Mutational analysis of a minibinder designed against FlhE

The target was FlhE, a flagellar protein of the Enterobacterales. Its binding site was a surface of β-strands and neighbouring loops that presents a mixture of hydrophobic, polar and charged side chains.

Target sequence: MILPKLTAISLLLSPLLACAASGGGWNGYSVGGTLHMGKQELVSRPLQPNLPPHGRIHRIAWQITLLRPQPAGLKIKLCSQQRCLPLSSLSGRLEVHNTFLARGPFYFVYYVGTPGRLSNPMTVVKNELSITYKFE

Starting design, a helical minibinder of 78 residues: NNPDSDNSDSEADAAARALVDLIARIAEQGIPAEEGERLLAEEIDRLERQLSSAEDRRQFRQRAEELRELLADYYRSQ

A model of the two together, with the target as the first chain:
């Protein structure tokens, strides 16, 4: 003879209880400018949402649009809060743990090590950034 | 709309993105300076007339001037 009354089993489940406060995202873009000289930095205007969130970033995605081919030796970094993250390509995604506060501001920095005036200046028509973050 | 997101989807922002796309096409197609600058100026006028508020028009004009200078500088360095 068994058993139980069915108990239930309601064991539970609810792992779904959750969820509440996870995080969010924002995105933005700016016009970049032109790098005419090597050994000088081109710095984008800062990107920041109108209502800066509280939290730390979890992931970034970026897309940079140039009007000419990328110059050899181009170095790109994304900077905020006195820290910079090197980027290895004109577009991509990275998970970034605890490096930056989500509120920004963020900006791109471009540099080519060739001395002197570049024969083919680099024109950045758009820097685009998407951030996802988690609440602290 | 996400309440935590930036409100950067204004009409001015959308118009400025359209100008960015136009400039990229102008450069990709090798359009010469006189025609490229004319195409940009015409699109700036067209998009500005479509904006519904004075604030959007003011924001757009600032971005459009930056883009006009960027294209001119691109042509000067060819």
């Amino acid at each position: 003879m068994i058993l139980p009354k069915l108990t239930a089993i309601s064991l539970l489940l609810s792992p779904l209880l959750a969820c509440a406060a996870s995080g969010g995202g924002w995105n933005g873009y700016s016009v970049g400018g032109t790098l005419h000289m090597g050994k000088q930095e081109l710095v984008s205007r800062p990107l920041q949402p109108n209502l800066p969130p509280h939290g730390r970033i979890h992931r970034i995605a970026w897309q940079i649009t140039l009007l000419r081919p990328q110059p050899a030796g181009l170095k790109i970094k994304l900077c905020s809060q006195q820290r910079c993250l090197p980027l290895s390509s004109l577009s991509g995604r990275l998970e970034v743990h605890n490096t930056f506060l989500a509120r920004g501001p963020f900006y791109f920095v471009y540099y080519v090590g060739t001395p002197g005036r570049l024969s083919n200046p680099m024109t950045v028509v758009k820097n685009e950034l998407s951030i996802t973050y988690k609440f602290e | 709309n996400n309440p935590d997101s930036d409100n950067s989807d204004s009409e001015a922002d959308a118009a400025a993105r359209a100008l960015v796309d136009l400039i990229a096409r102008i450069a990709e197609q090798g359009i010469p300076a006189e025609e490229g600058e004319r195409l940009l100026a015409e699109e700036i006028d067209r998009l500005e007339r479509q904006l519904s508020s004075a604030e959007d028009r003011r924001q757009f004009r600032q971005r459009a001037e930056e883009l006009r200078e960027l294209l001119a500088d691109y042509y000067r360095s060819q």

All structures and effects on binding described here came from computation, not from experiment. Mutations refer to the binder, and each variant was compared with its parent, the best design up to that point.

D73N underperformed the starting design by a wide margin in silico. In helix 4, D73 had hydrogen-bonded to target T34 and H36, whereas N73 kept no steady contact. The binder shifted, and its S77 gained a hydrogen bond to target R68. Because the two side chains are nearly the same size, the result suggested that this polar patch favors a carboxylate.

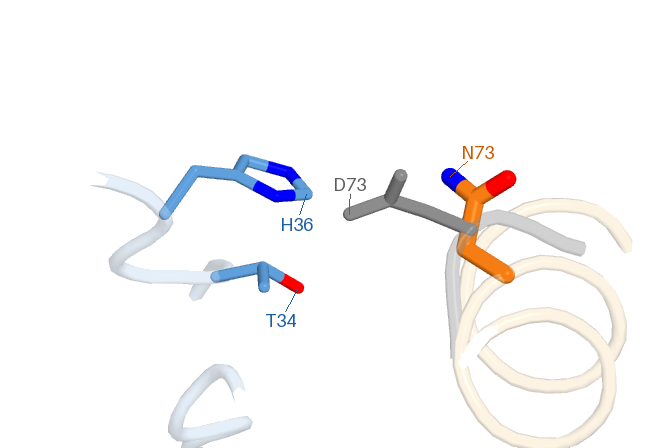
D73N beside target T34 and H36, with the old side chain in gray, the new one in orange and target residues in blue. Here and below, any dashes link polar atoms that lie close in one sampled model; some don't hold up in repeat predictions, and the text doesn't count them.

R17I came out far behind in the prediction. From helix 2, R17 had packed against target Y29, with a backbone hydrogen bond between the residues. The variant docked differently, placing I17 against target L67. A short, branched side chain probably could not reproduce arginine's extended contact with the ring.

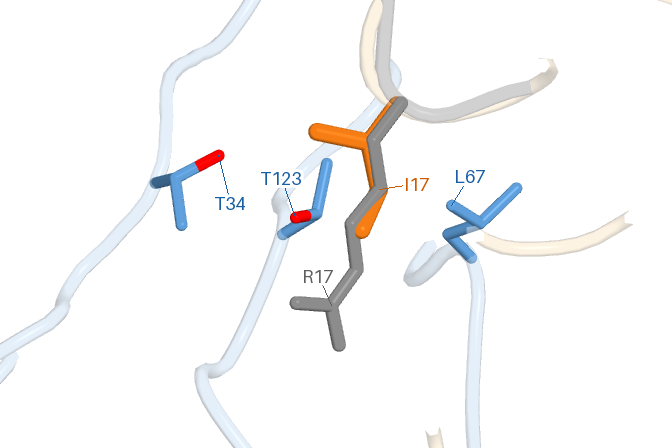
R17I near target T34, L67 and T123, with the old binder superimposed on the new pose.

L67Q was predicted to destabilize the complex severely. Binder L67, in helix 4, had rested on target V31, and with glutamine there the model found no reliable binding mode. A polar amide was likely a poor partner for this hydrophobic spot.

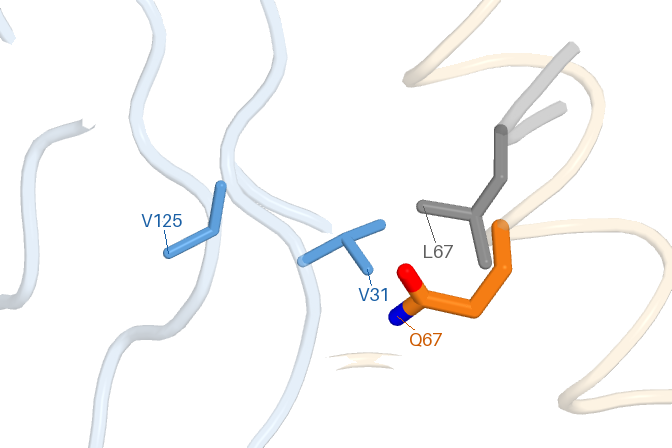
L67Q with target V31 and V125.

I23R/Q78K fell far behind the parent in the prediction. I23 in helix 2 had packed against target L67 and V125, while the terminal Q78 only grazed target R68. The variant could not be placed with confidence. A long, charged residue among hydrophobic neighbours was the likelier cause, although the mutations were not separated.

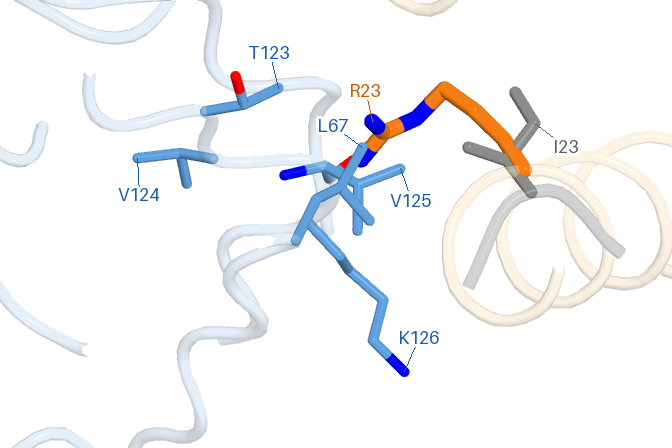
I23R near target L67, V125 and K126, with the variant overlaid on the parent's pose.

V20M/L70G also underperformed heavily in silico. V20 in helix 2 had contacted target V125 and K126, and L70 in helix 4 had covered target T123 and V125. With one side chain lengthened and the other removed, no dependable pose emerged, and either change could have been responsible.

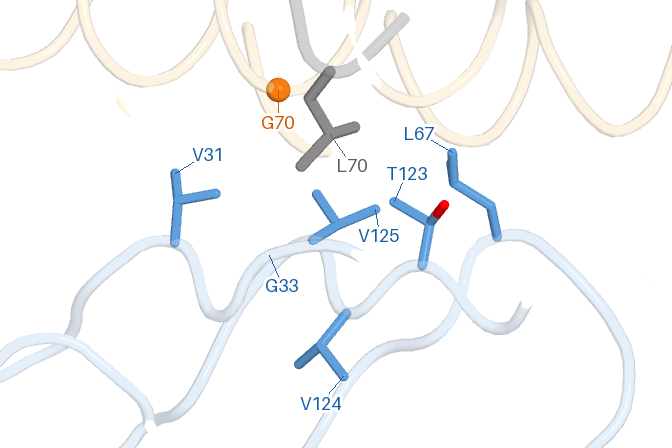
L70G with target V31, G33, T123 and V125.

For L70G alone, the prediction was again a severely destabilized complex. The binder had no well-defined position, so this mutation was sufficient to produce a loss like that of the double mutant. Glycine removes the packing against target T123 and V125 and may also weaken the helix.

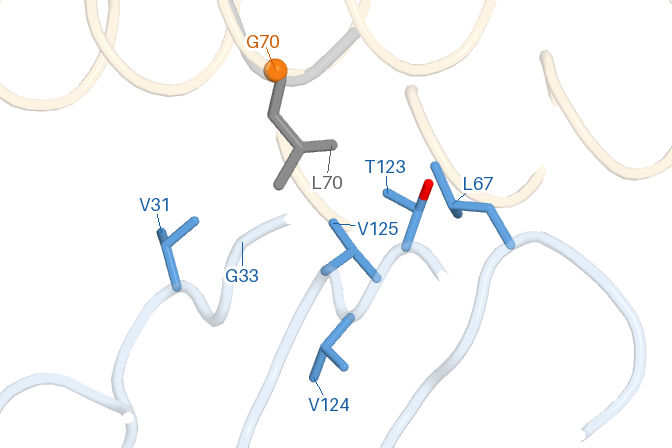
L70G near target G33, T123 and V125, with the variant overlaid on the parent's pose.

E66P/L70A came out well behind in the prediction, with a large deficit and no reliable pose. Binder E66, in helix 4, had formed a salt bridge with target R45. Proline cannot make that interaction and tends to disrupt helices, while alanine offers little of leucine's packing surface. Their contributions could not be distinguished.

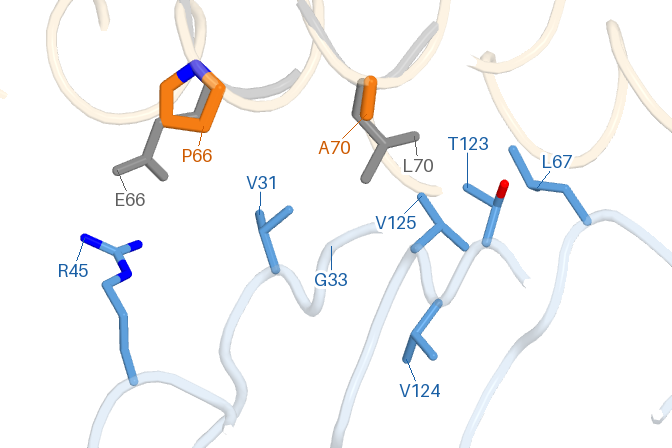
E66P/L70A near target R45, T123 and V125, with the variant overlaid on the parent's pose.

I23V outperformed the starting design in silico and became the parent. Valine retained the contacts with target L67 and V125. Elsewhere, binder R63 gained packing against target Y29, and binder E66 against target R45. Removing a methylene group may have let the helices settle more closely while keeping this position hydrophobic.

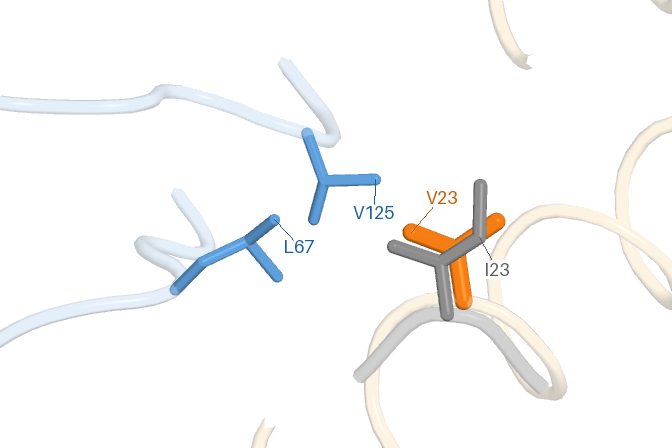
I23V with target L67 and V125.

N2A/L70Q was predicted to destabilize the complex greatly and gave no convincing pose. N2, in helix 1, had made no persistent contact, whereas L70 in this parent lay across target G32, G33, T123 and V125. The likely problem was therefore a polar amide on a surface that suited leucine.

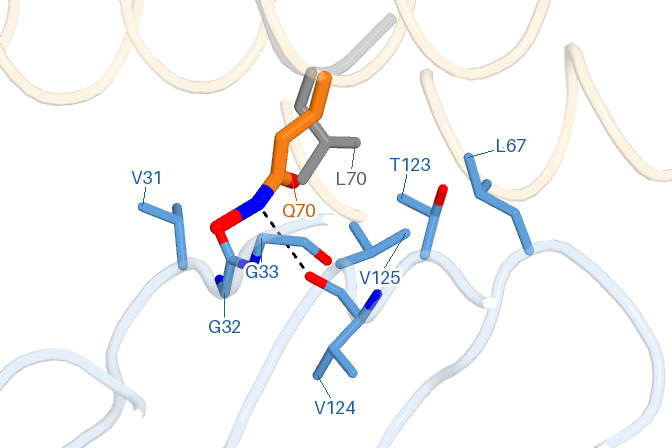
L70Q with target G32, G33, T123 and V125.

D4Q/A24N underperformed the parent in silico. Position 4, in helix 1, had no steady contact before or after. In helix 2, A24 had only brushed target L67, and N24 packed against it. The added contact did not explain the loss, though asparagine's polarity and low helix propensity may have contributed.

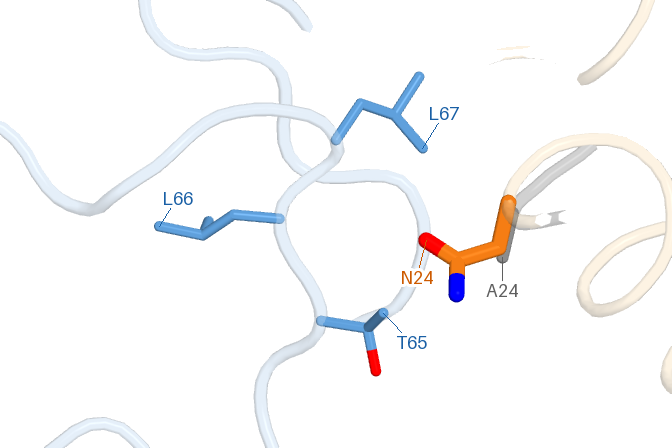
A24N with target T65, L66 and L67.

With D4S/L70I, the design came out far behind in the prediction. Position 4 again stayed out of steady contact. I70 still reached target G33 and T123 but lost G32 and V125, and the packing of binder R63 on target Y29 and binder E66 on target R45 disappeared. Hydrophobicity alone seemed insufficient at position 70, where isoleucine's branching near the backbone presumably spoiled the fit.

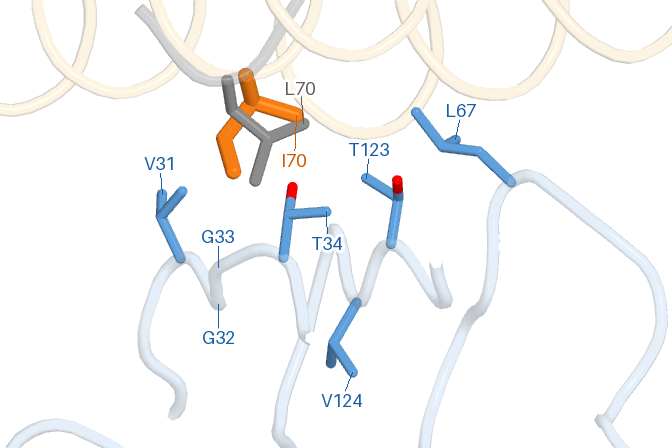
L70I with target G32, G33 and T123.

L70Y/Y74F strongly underperformed in silico, and its placement was uncertain. Y74, in helix 4, had packed against target L67, R68 and T123 and shared a backbone hydrogen bond with R68. Phenylalanine preserves that ring, so crowding by the bulky Y70 was a plausible cause, but a role for the hydroxyl of Y74 was not excluded.

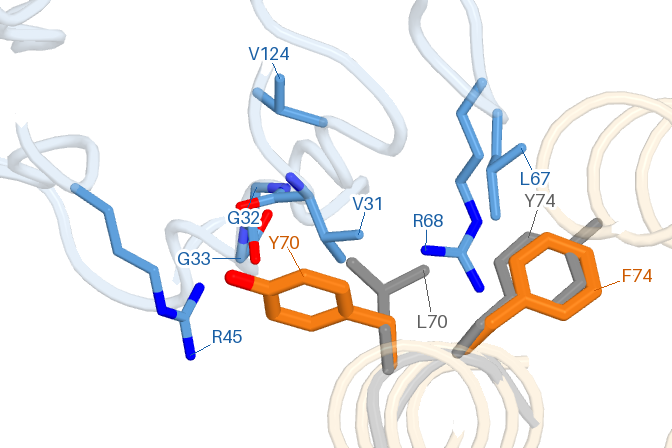
L70Y/Y74F near target G32, G33, L67 and R68, with the variant overlaid on the parent's pose.

V20Q/Y74E was predicted to be far less stable in complex than the parent. No trustworthy pose was obtained. The mutations put an amide where valine had met target V125 and K126, and replaced the ring against target L67 and R68 with a carboxylate. Both plausibly removed nonpolar packing, but neither was tested alone.

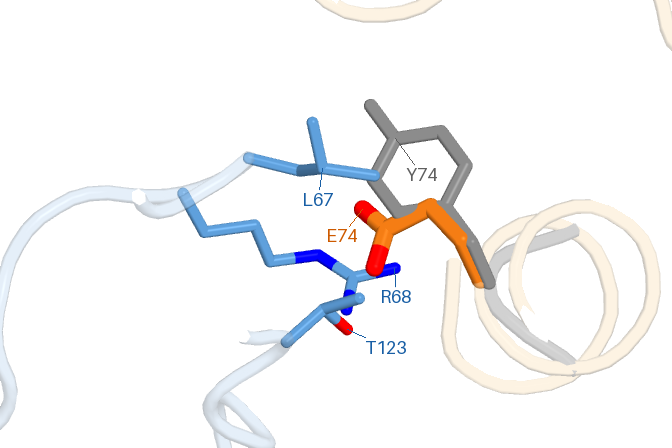
Y74E near target L67, R68 and T123, with the variant overlaid on the parent's pose.

D4F/E66A came out about level in the prediction and was not carried forward. F4, like D4, had no lasting contact. A66 kept the packing on target V31 but lost both the packing and the salt bridge with target R45, while binder R63 gained contact with V31. The salt bridge thus appeared dispensable, or its loss was offset.

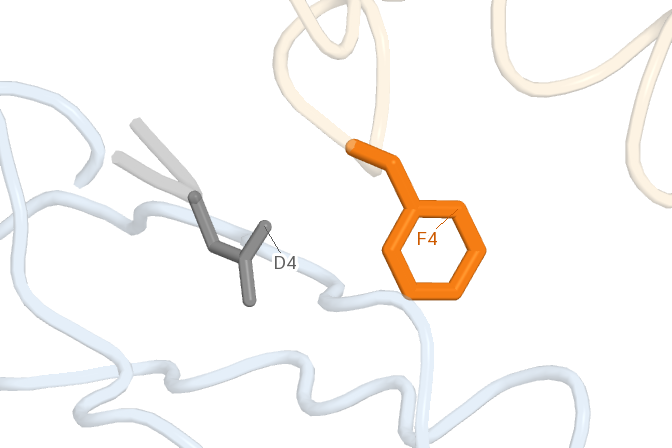
D4F, with the old binder superimposed on the new pose and no target residue near enough to be drawn.

N7T/E66Q was predicted to stabilize the complex and became the parent, retaining I23V. Position 7, in a loop, made no steady contact as either residue. Q66 gave up the salt bridge but still packed against target V31 and R45. A neutral side chain of similar length may preserve the fit at a lower cost in shed water, although an indirect effect of N7T remained possible.

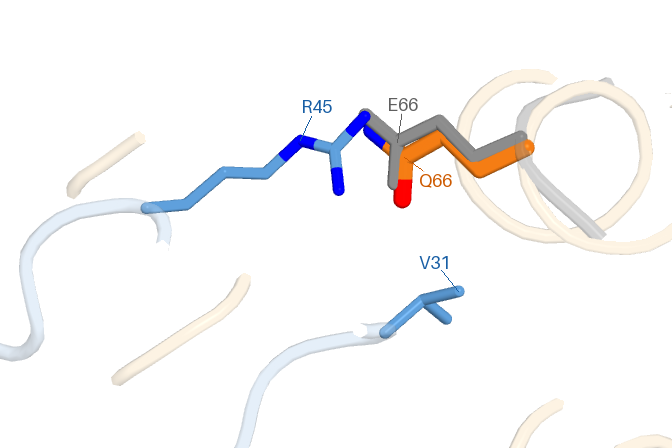
E66Q with target V31 and R45.

D6V/R63D trailed this parent by a large margin in silico. D6, in helix 1, had hydrogen-bonded to and packed on target N50, whereas V6 lay against target W26. In helix 4, R63 had packed on target Y29 and hydrogen-bonded to its side chain and backbone. D63 instead contacted target V31 and formed a salt bridge with target R45. Binder Q66 lost its packing on R45, and binder R17 lost a hydrogen bond to target N27. The new interactions, including a hydrogen bond from Q66 to the backbone of target G32, apparently did not compensate, though neither mutation was isolated.

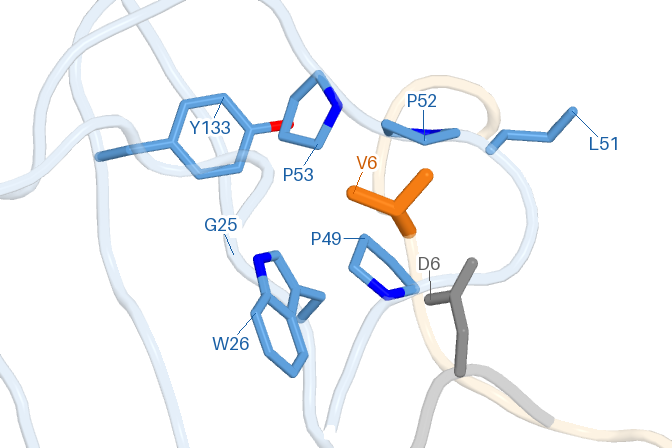
D6V near target G25, W26 and P49, with the old binder superimposed on the new pose.

S5P/V20M left the predicted stability essentially unchanged and was not adopted. S5, in helix 1, had packed on target L47 and Q48 and hydrogen-bonded to the Q48 backbone, while P5 only skimmed target G25. M20 kept target V125 and K126 and also reached Y29, but binder R17 lost its hydrogen bonds to target N27 and Y29. Gains and losses may have cancelled, and methionine appeared tolerable at position 20.

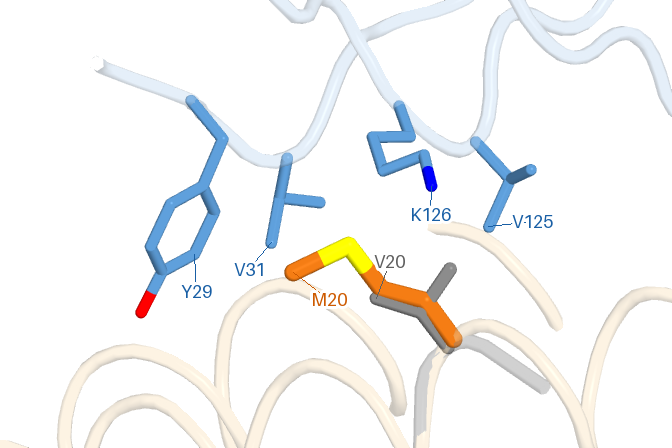
V20M with target Y29, V31, V125 and K126.

The best design overall carried N7T/I23V/E66Q. It came out far ahead of the starting design in the prediction, and its interface was modelled with confidence.

Final sequence: NNPDSDTSDSEADAAARALVDLVARIAEQGIPAEEGERLLAEEIDRLERQLSSAEDRRQFRQRAEQLRELLADYYRSQ

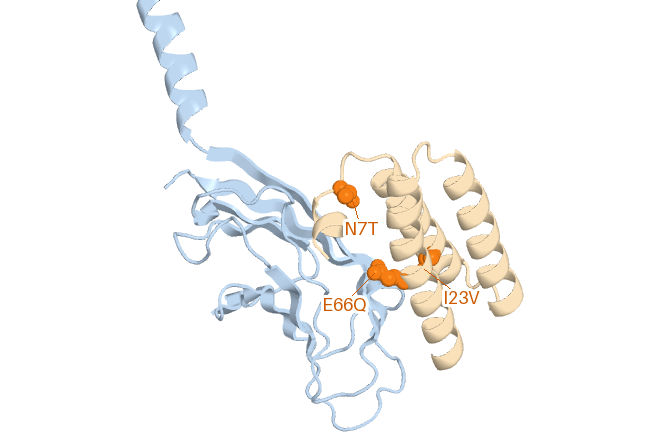
The final complex, with FlhE in pale blue, the binder in pale orange and side chains that differ from the starting design as orange spheres.

Overall, the predictions favored a closely fitted hydrophobic centre supplied by binder helices 2 and 4. Leucine at position 70, over target G33, T123 and V125, was present in every design that held its ground, while variants with smaller, polar, β-branched or aromatic replacements fell far behind. Binder L67 suited target V31, and valine was preferred to isoleucine at position 23, against target L67 and V125. Evidence from double mutants also supported a nonpolar residue at position 20 and retaining Y74 against target L67 and R68.

Around this centre, the predictions favored D73 for target T34 and H36, and R17 and, less certainly, R63 for target Y29. Position 66 did not appear to need a charge, and glutamine served there against target V31 and R45. The changes to avoid, on this computed evidence, were polar or charged groups in the hydrophobic centre, reshaping L70, neutralizing D73, and trading the arginine contacts on target Y29 for interactions elsewhere.